Nanobody variants against the THUMP domain of a tRNA sulfurtransferase

A phenylalanine on a helix, flanked by two aspartates, marks this site on the THUMP domain of Pseudomonas aeruginosa tRNA sulfurtransferase. All structures and changes in binding described here are computed, and none has been checked by experiment.

Target sequence: REMIERLTCTPGIGHFLEVHEYPLGDFDDILAKCKAHFGDQLAGKTFAVRCKRAGKHAFTSMEVERYVGSGLRRECGAAGIDLKQPEVEVRMEIRLDRLFVIHRQ

Starting nanobody: QVQLVESGGGLVQPGGSLRLSCAASGFTFRISFLIWVRQAPGKGPEWIAYIRIYGARIRDDSTKGRFTISRDNAKNTLYLQMTSLKPEDTALYYCARRNSRIAEIDYRGPGTQVTVSS

Folding the sequences together gives this model.
């Protein structure tokens, strides 16, 4: 079930984070969720995928990051991947059987 | 419907080689986490080799480097190359898919019998 949450930034930060919660699907589903939330922001931009993970899974955070990063680069017109100083950070957290896509305003 | 169907087993002499195949259908093979398991009569299941989407991970301590797992995503097929076979390798060999969310097997095939005997 899709759920949307908002997080208030700490004082001194001029923007907010939105958290979108989903049941955890396979890697193609994770990519689709990331495309839906970040796809329009990626055109012409550098980006990096960041995945935090908690729980016992068959996969690693690096596998998710690599799969999603390759898909977004291929499909969203991004300028390229920049792990150190990306223009757009595609953030997610995977906890147990839930996926949290974290989006900046 | 998920299906996993093994083939390539049979009777082989000690020191021989076999290649087992596992034909997969009903799920997206290329992003799945797959494993070979064997079970000898009167023994519990033993995980032999595990493959990830970007590389192989092999449990080498039980087979001492004699078995190699691989996958062909174009053919939706998982392989186990077995060499230097010994009588103690005699078992039912089956492939299985690991549930990505809990890292446990959620589907397995019926298996293919490997018998190593003089």
């Amino acid at each position: 079930r899709e759920m949307i949450e908002r997080l208030t930034c700490t004082p001194g930060i001029g923007h907010f984070l939105e958290v979108h919660e989903y049941p955890l699907g396979d890697f193609d589903d994770i990519l689709a969720k990331c495309k839906a939330h970040f796809g329009d922001q990626l055109a012409g931009k550098t980006f990096a995928v960041r995945c935090k993970r908690a729980g016992k899974h068959a996969f690693t955070s690096m596998e998710v990051e690599r799969y999603v990063g390759s898909g977004l680069r291929r499909e969203c017109g991004a300028a390229g991947i920049d792990l150190k100083q990306p223009e757009v950070e595609v953030r997610m957290e995977i906890r147990l059987d839930r996926l949290f896509v974290i989006h900046r305003q | 419907q998920v299906q996993l169907v093994e083939s390539g087993g049979g009777l082989v002499q000690p020191g021989g080689s076999l290649r087992l195949s596992c034909a997969a259908s009903g799920f997206t093979f290329r992003i799945s986490f797959l494993i070979w398991v064997r079970q000898a009569p009167g023994k519990g299941p033993e995980w032999i080799a595990y493959i990830r989407i970007y590389g192989a991970r092999i449990r080498d301590d039980s087979t001492k480097g004699r078995f190699t797992i691989s996958r062909d995503n174009a053919k939706n097929t998982l392989y186990l190359q077995m060499t230097s076979l010994k009588p103690e390798d005699t078992a039912l060999y089956y492939c299985a898919r690991r549930n990505s969310r809990i890292a446990e097997i959620d589907y397995r095939g019926p298996g293919t019998q490997v018998t190593v005997s003089s």

Numbering is sequential along each chain and follows no antibody scheme. Every mutation is in the nanobody, and each step is built on and compared with the best design so far.

Q: Phe33 in CDR1 rests against target Ala58, Phe59 and Glu63. What does p.Phe33Trp do?

A: Predicted binding is greatly reduced, and Phe33 stays. The variant cannot be placed reliably, perhaps because the larger ring does not fit.

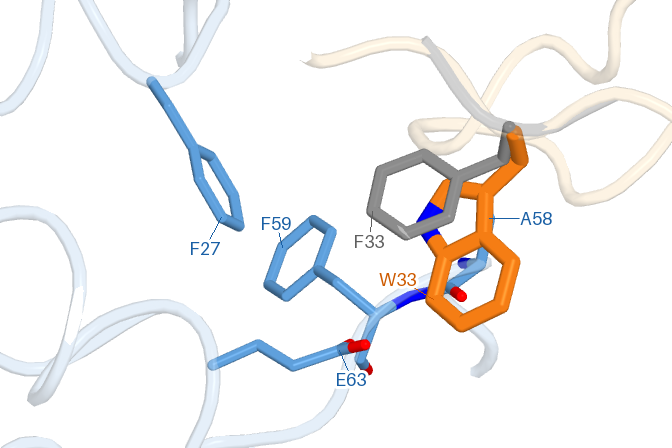
p.Phe33Trp laid onto the earlier pose, with the old side chain gray, the new one orange, and target Phe27, Ala58, Phe59 and Glu63 blue. Only one of the repeated predictions is pictured each time, with dashes for its possible hydrogen bonds; the text counts only contacts that most of the models share.

Q: Tyr54 in CDR2 contacts target Glu63, Arg66 and Tyr67, hydrogen bonding to the Tyr67 backbone. Ser100 in CDR3 touches target Phe59 and pairs backbones with Ala58. How does p.Tyr54Phe/p.Ser100Met fare?

A: It ranks higher, and both mutations are kept. Phe54 loses only the hydrogen bond, while Met100 adds target Gly25, Asp26 and Phe27. The longer nonpolar chain may bury more surface, but neither mutation is tested alone.

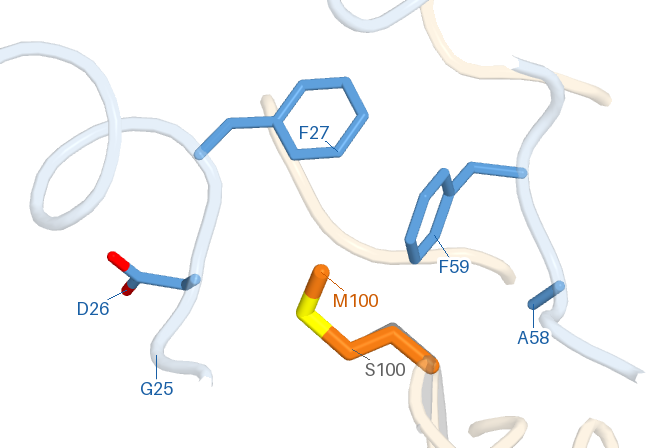
p.Ser100Met beside target Gly25, Asp26, Phe27, Ala58 and Phe59.

Q: Ile31 in CDR1 meets target Asp26, Phe27, Asp28 and Tyr67, and Arg101 in CDR3 meets target Leu24 and Asp97. What follows from p.Ile31Ala/p.Arg101Lys?

A: The variant is less likely to bind, by the model, and is dropped. Ala31 loses both aspartates, and Lys101 loses Asp97 while retaining a hydrogen bond to the Leu24 backbone. These losses seem to outweigh contacts gained elsewhere.

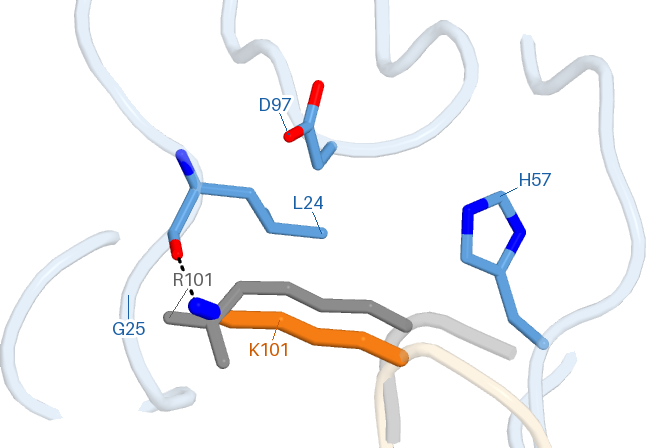
p.Arg101Lys near target Leu24 and Asp97.

Q: Ile53 in CDR2 leans on target Phe27. What happens with p.Ile53Leu?

A: Predicted binding is improved, and Leu53 is carried forward. It keeps Phe27, touches target Glu63 and hydrogen bonds to it through its own backbone. Moving the side chain's branch outward may let the loop settle closer.

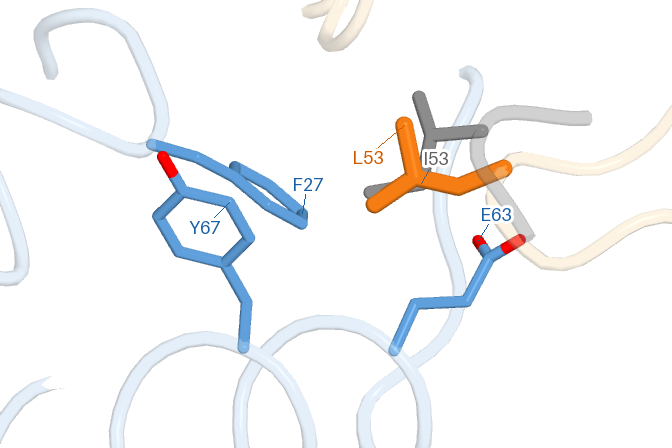
p.Ile53Leu with target Phe27, Glu63 and Tyr67.

Q: Nanobody Phe33 now touches target Ala58 and Phe59. What does p.Phe33Ala bring?

A: The design ranks far lower, with no dependable pose, so Phe33 remains. Since tryptophan also fares badly, this spot probably needs a side chain of about phenylalanine's size.

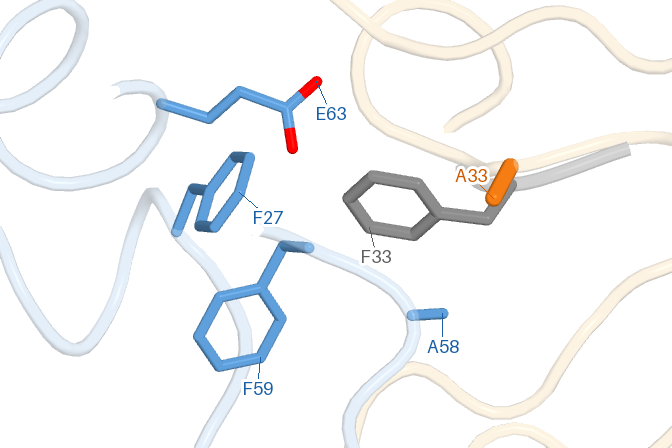
p.Phe33Ala facing target Phe27, Ala58, Phe59 and Glu63.

Q: Arg30 in CDR1 forms a salt bridge with target Asp28 and a hydrogen bond to Tyr67. Nanobody Met100 spans target Gly25 to Phe27 and Phe59. What about p.Arg30His/p.Met100Leu?

A: Predicted binding is reduced, and neither is kept. His30 only grazes arginine's partners, and Leu100 holds just target Ala58 and Phe59. Shorter reach at either position, or the lost charge, could be responsible.

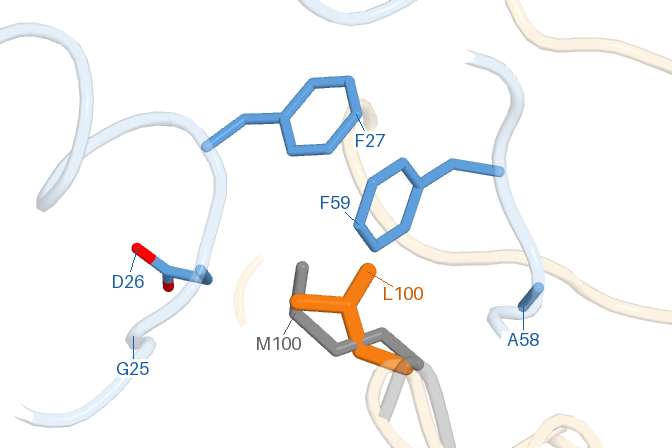
p.Met100Leu near target Gly25, Asp26, Phe27 and Phe59.

Q: Nanobody Phe54 lies along target Glu63, Arg66 and Tyr67. What is the effect of p.Phe54Tyr?

A: Predicted binding is essentially unchanged, so Phe54 stays. Tyrosine swaps packing against Tyr67 for a hydrogen bond to its backbone, apparently an even trade.

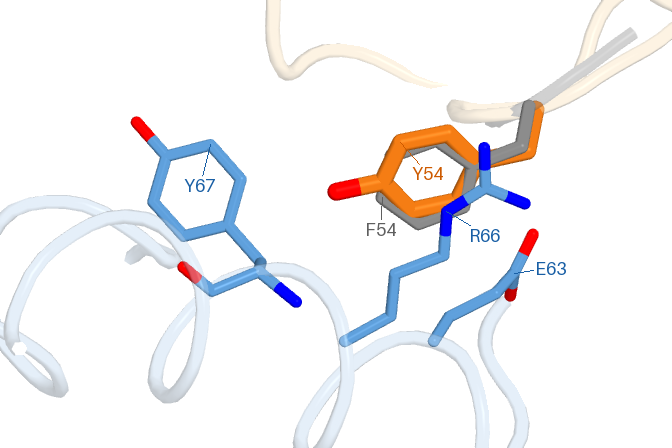
p.Phe54Tyr with target Glu63, Arg66 and Tyr67.

Q: Arg52 in CDR2 makes a salt bridge with target Glu63 and a hydrogen bond to the Ala58 backbone. Where does p.Arg52Gly rank?

A: It ranks higher and becomes the best design so far. Gly52 loses both bonds and scarcely reaches Glu63, so the contacts do not explain the gain. Confining a long, charged side chain here may cost more than its bonds repay.

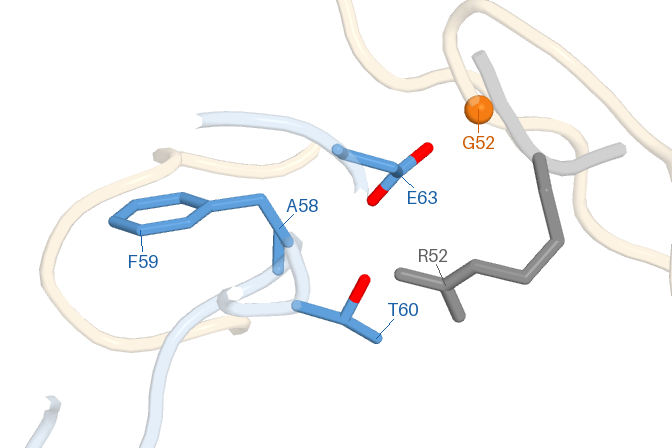
p.Arg52Gly beside target Ala58, Phe59, Thr60 and Glu63.

Q: With Gly52 in place, nanobody Phe54 still contacts target Glu63, Arg66 and Tyr67. What does p.Phe54Tyr do here?

A: The two designs rank about level, and Phe54 is retained. The same exchange of packing for a hydrogen bond appears at Tyr67, suggesting that either ring serves.

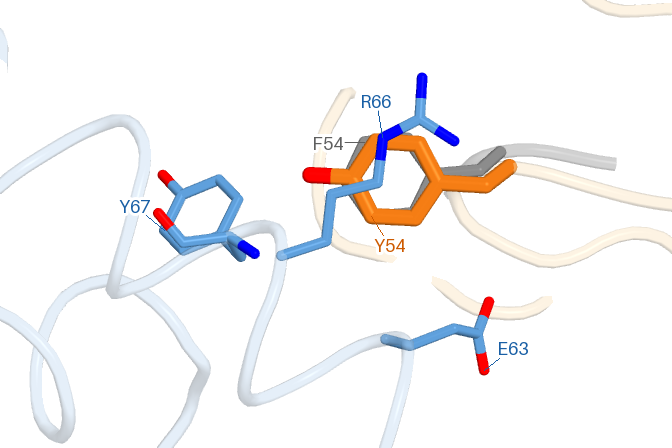
p.Phe54Tyr alongside target Glu63, Arg66 and Tyr67.

Q: Nanobody Leu53 now sits against target Phe27 and Tyr67, its backbone bonded to Glu63. How does p.Leu53Lys fare?

A: By the model, it is far less likely to bind, and Leu53 stays. No trustworthy pose emerges, plausibly because burying a charge beside these aromatic rings is costly.

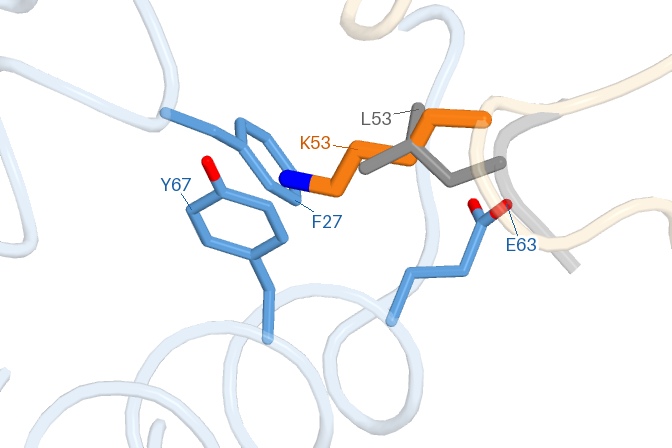
p.Leu53Lys laid onto the earlier pose, with target Phe27, Glu63 and Tyr67.

Q: Ala103 in CDR3 touches target His57. What comes of p.Ala103Asn?

A: It ranks lower and is set aside. Asn103 adds target Ala58, but nanobody Met100 loses target Gly25. The larger polar group may nudge CDR3 out of position.

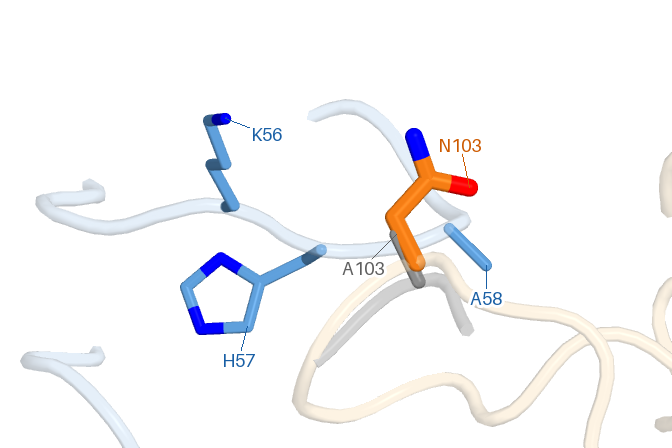
p.Ala103Asn near target Lys56, His57 and Ala58.

Q: Nanobody Arg101 lies against target Leu24 and hydrogen bonds to its backbone. What does p.Arg101Asn change?

A: Predicted binding is reduced, so Arg101 remains. Asn101 makes only glancing contacts, and nanobody Met100 again loses target Gly25. Asparagine is probably too short to hold Leu24, which both arginine and lysine reach.

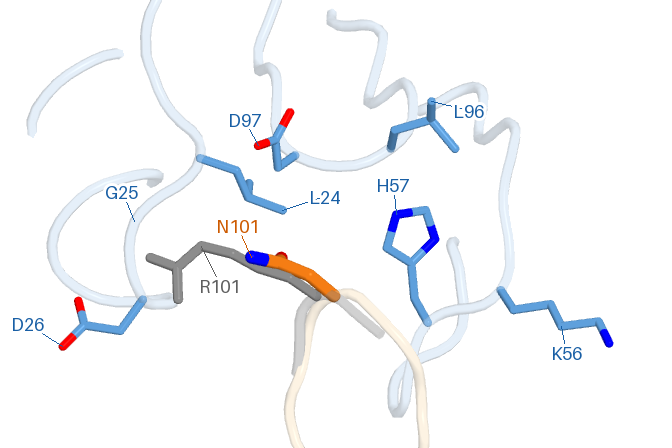
p.Arg101Asn among target Leu24, Lys56, His57, Leu96 and Asp97.

Q: Arg98 in CDR3 rests on target Ala58. What happens with p.Arg98Phe?

A: The variant ranks far lower and is dropped. Its placement is uncertain, and arginine's modest contact does not explain so large a fall. A rigid ring might disturb the shape of CDR3.

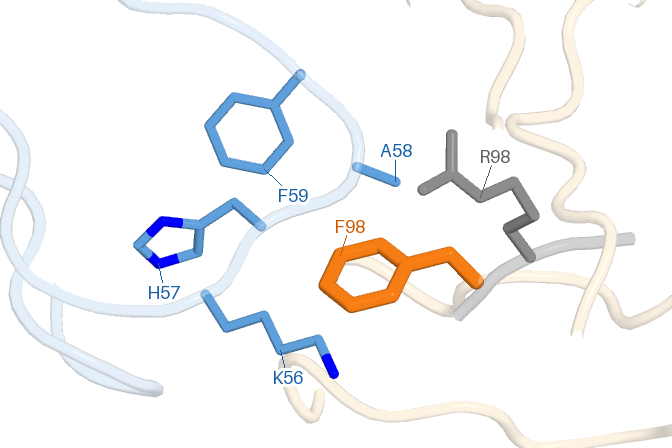
p.Arg98Phe beside target Lys56, His57, Ala58 and Phe59.

Q: Nanobody Leu53 contacts target Phe27 and Tyr67. What follows from p.Leu53Ser?

A: Predicted binding is sharply reduced, and leucine is kept. The model finds no convincing pose, likely because serine is too small and polar to cover the rings.

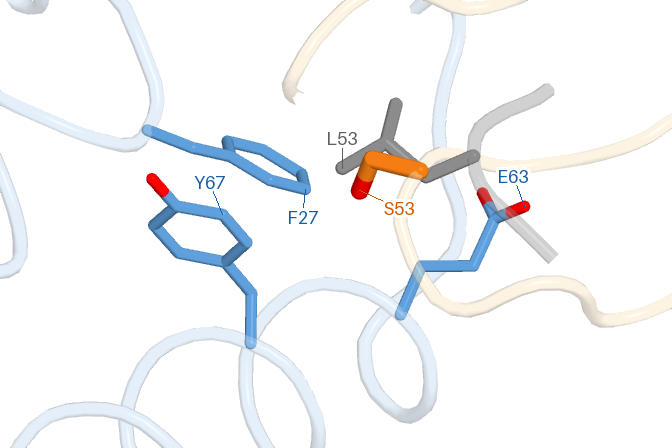
p.Leu53Ser facing target Phe27, Glu63 and Tyr67.

Q: Nanobody Gly52 just brushes target Glu63, while Leu53 bonds to that glutamate and touches target Phe27 and Tyr67. What about p.Gly52Asn/p.Leu53Phe?

A: The pair ranks far lower and is discarded. Asn52 hydrogen bonds to Glu63, but Phe53, though still on both rings, loses the backbone bond, and nanobody Ile31 leaves target Phe27. Added bulk at either position may shift the loops.

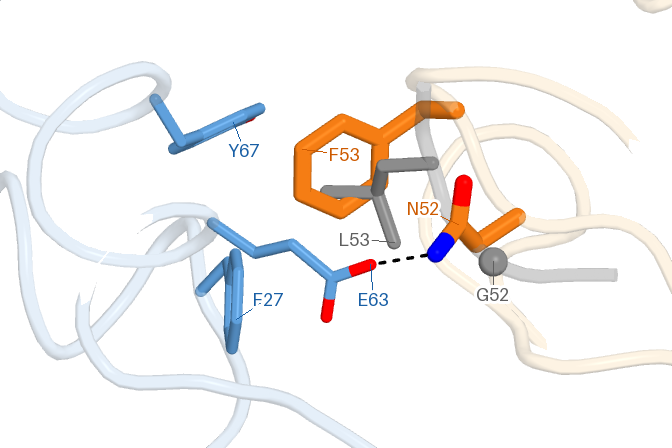
p.Gly52Asn/p.Leu53Phe with target Phe27, Glu63 and Tyr67.

Q: Nanobody Phe54 meets target Glu63, Arg66 and Tyr67, and Ile102 in CDR3 skims target Lys56. How does p.Phe54Tyr/p.Ile102Thr fare?

A: It is more likely to bind, by the model, and both are kept. Tyr54 bonds to the Tyr67 backbone, Thr102 stays peripheral, and nanobody Ala103 loses target His57. Tyrosine alone is neutral, which points to Thr102 or the combination, though the contacts do not show why.

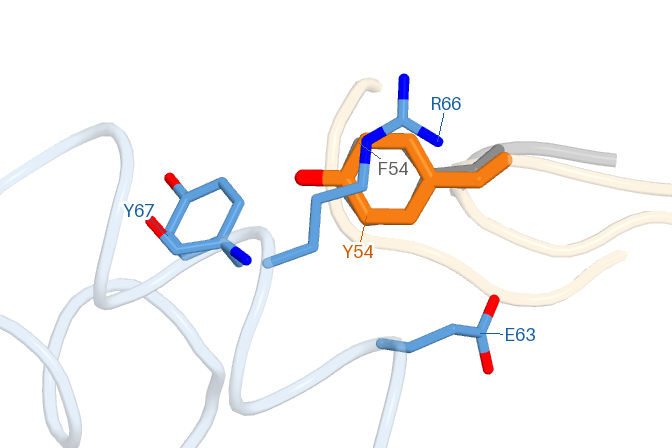
p.Phe54Tyr next to target Glu63, Arg66 and Tyr67.

Q: Thr28 in CDR1 hardly reaches target Asp28, and nanobody Met100 covers target Gly25 to Phe27 and Phe59. What does p.Thr28Lys/p.Met100Leu do?

A: Predicted binding is about unchanged, and neither is adopted. Lys28 forms salt bridges with target Asp26 and Asp28, while Leu100 this time loses only Gly25. A gain may offset a loss, or both effects may be small.

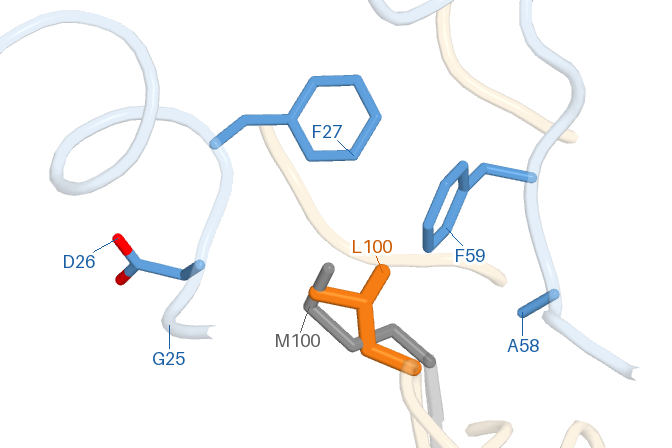
p.Met100Leu beside target Gly25, Asp26, Phe27 and Phe59.

The best design overall carries p.Arg52Gly/p.Ile53Leu/p.Ser100Met/p.Ile102Thr, with position 54 back at tyrosine. It ranks far higher than the start, and its interface is predicted with confidence.

Final nanobody: QVQLVESGGGLVQPGGSLRLSCAASGFTFRISFLIWVRQAPGKGPEWIAYIGLYGARIRDDSTKGRFTISRDNAKNTLYLQMTSLKPEDTALYYCARRNMRTAEIDYRGPGTQVTVSS

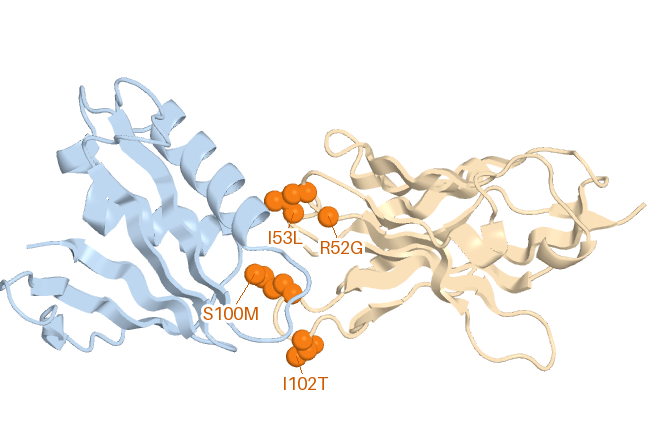
The final complex, with the target pale blue, the nanobody pale orange and side chains that differ from the start as orange spheres.

The predictions favor a binder that surrounds target Phe27 with well-fitted nonpolar side chains: Ile31, Phe33, Leu53 and Met100. Around them, binder Arg30 pairs with target Asp28, Arg98 rests on target Ala58, and Arg101 reaches target Leu24. The binder's backbone at 53 and 100 hydrogen bonds to target Glu63 and Ala58, respectively. Position 54 accepts phenylalanine or tyrosine, and position 52 does better with glycine than with arginine.

The predictions disfavor a much larger or smaller residue at 33, a charged or small polar one at 53, phenylalanine at 98, and asparagine at 101 or 103. On this target, a close nonpolar fit appears to matter more to predicted binding than additional salt bridges.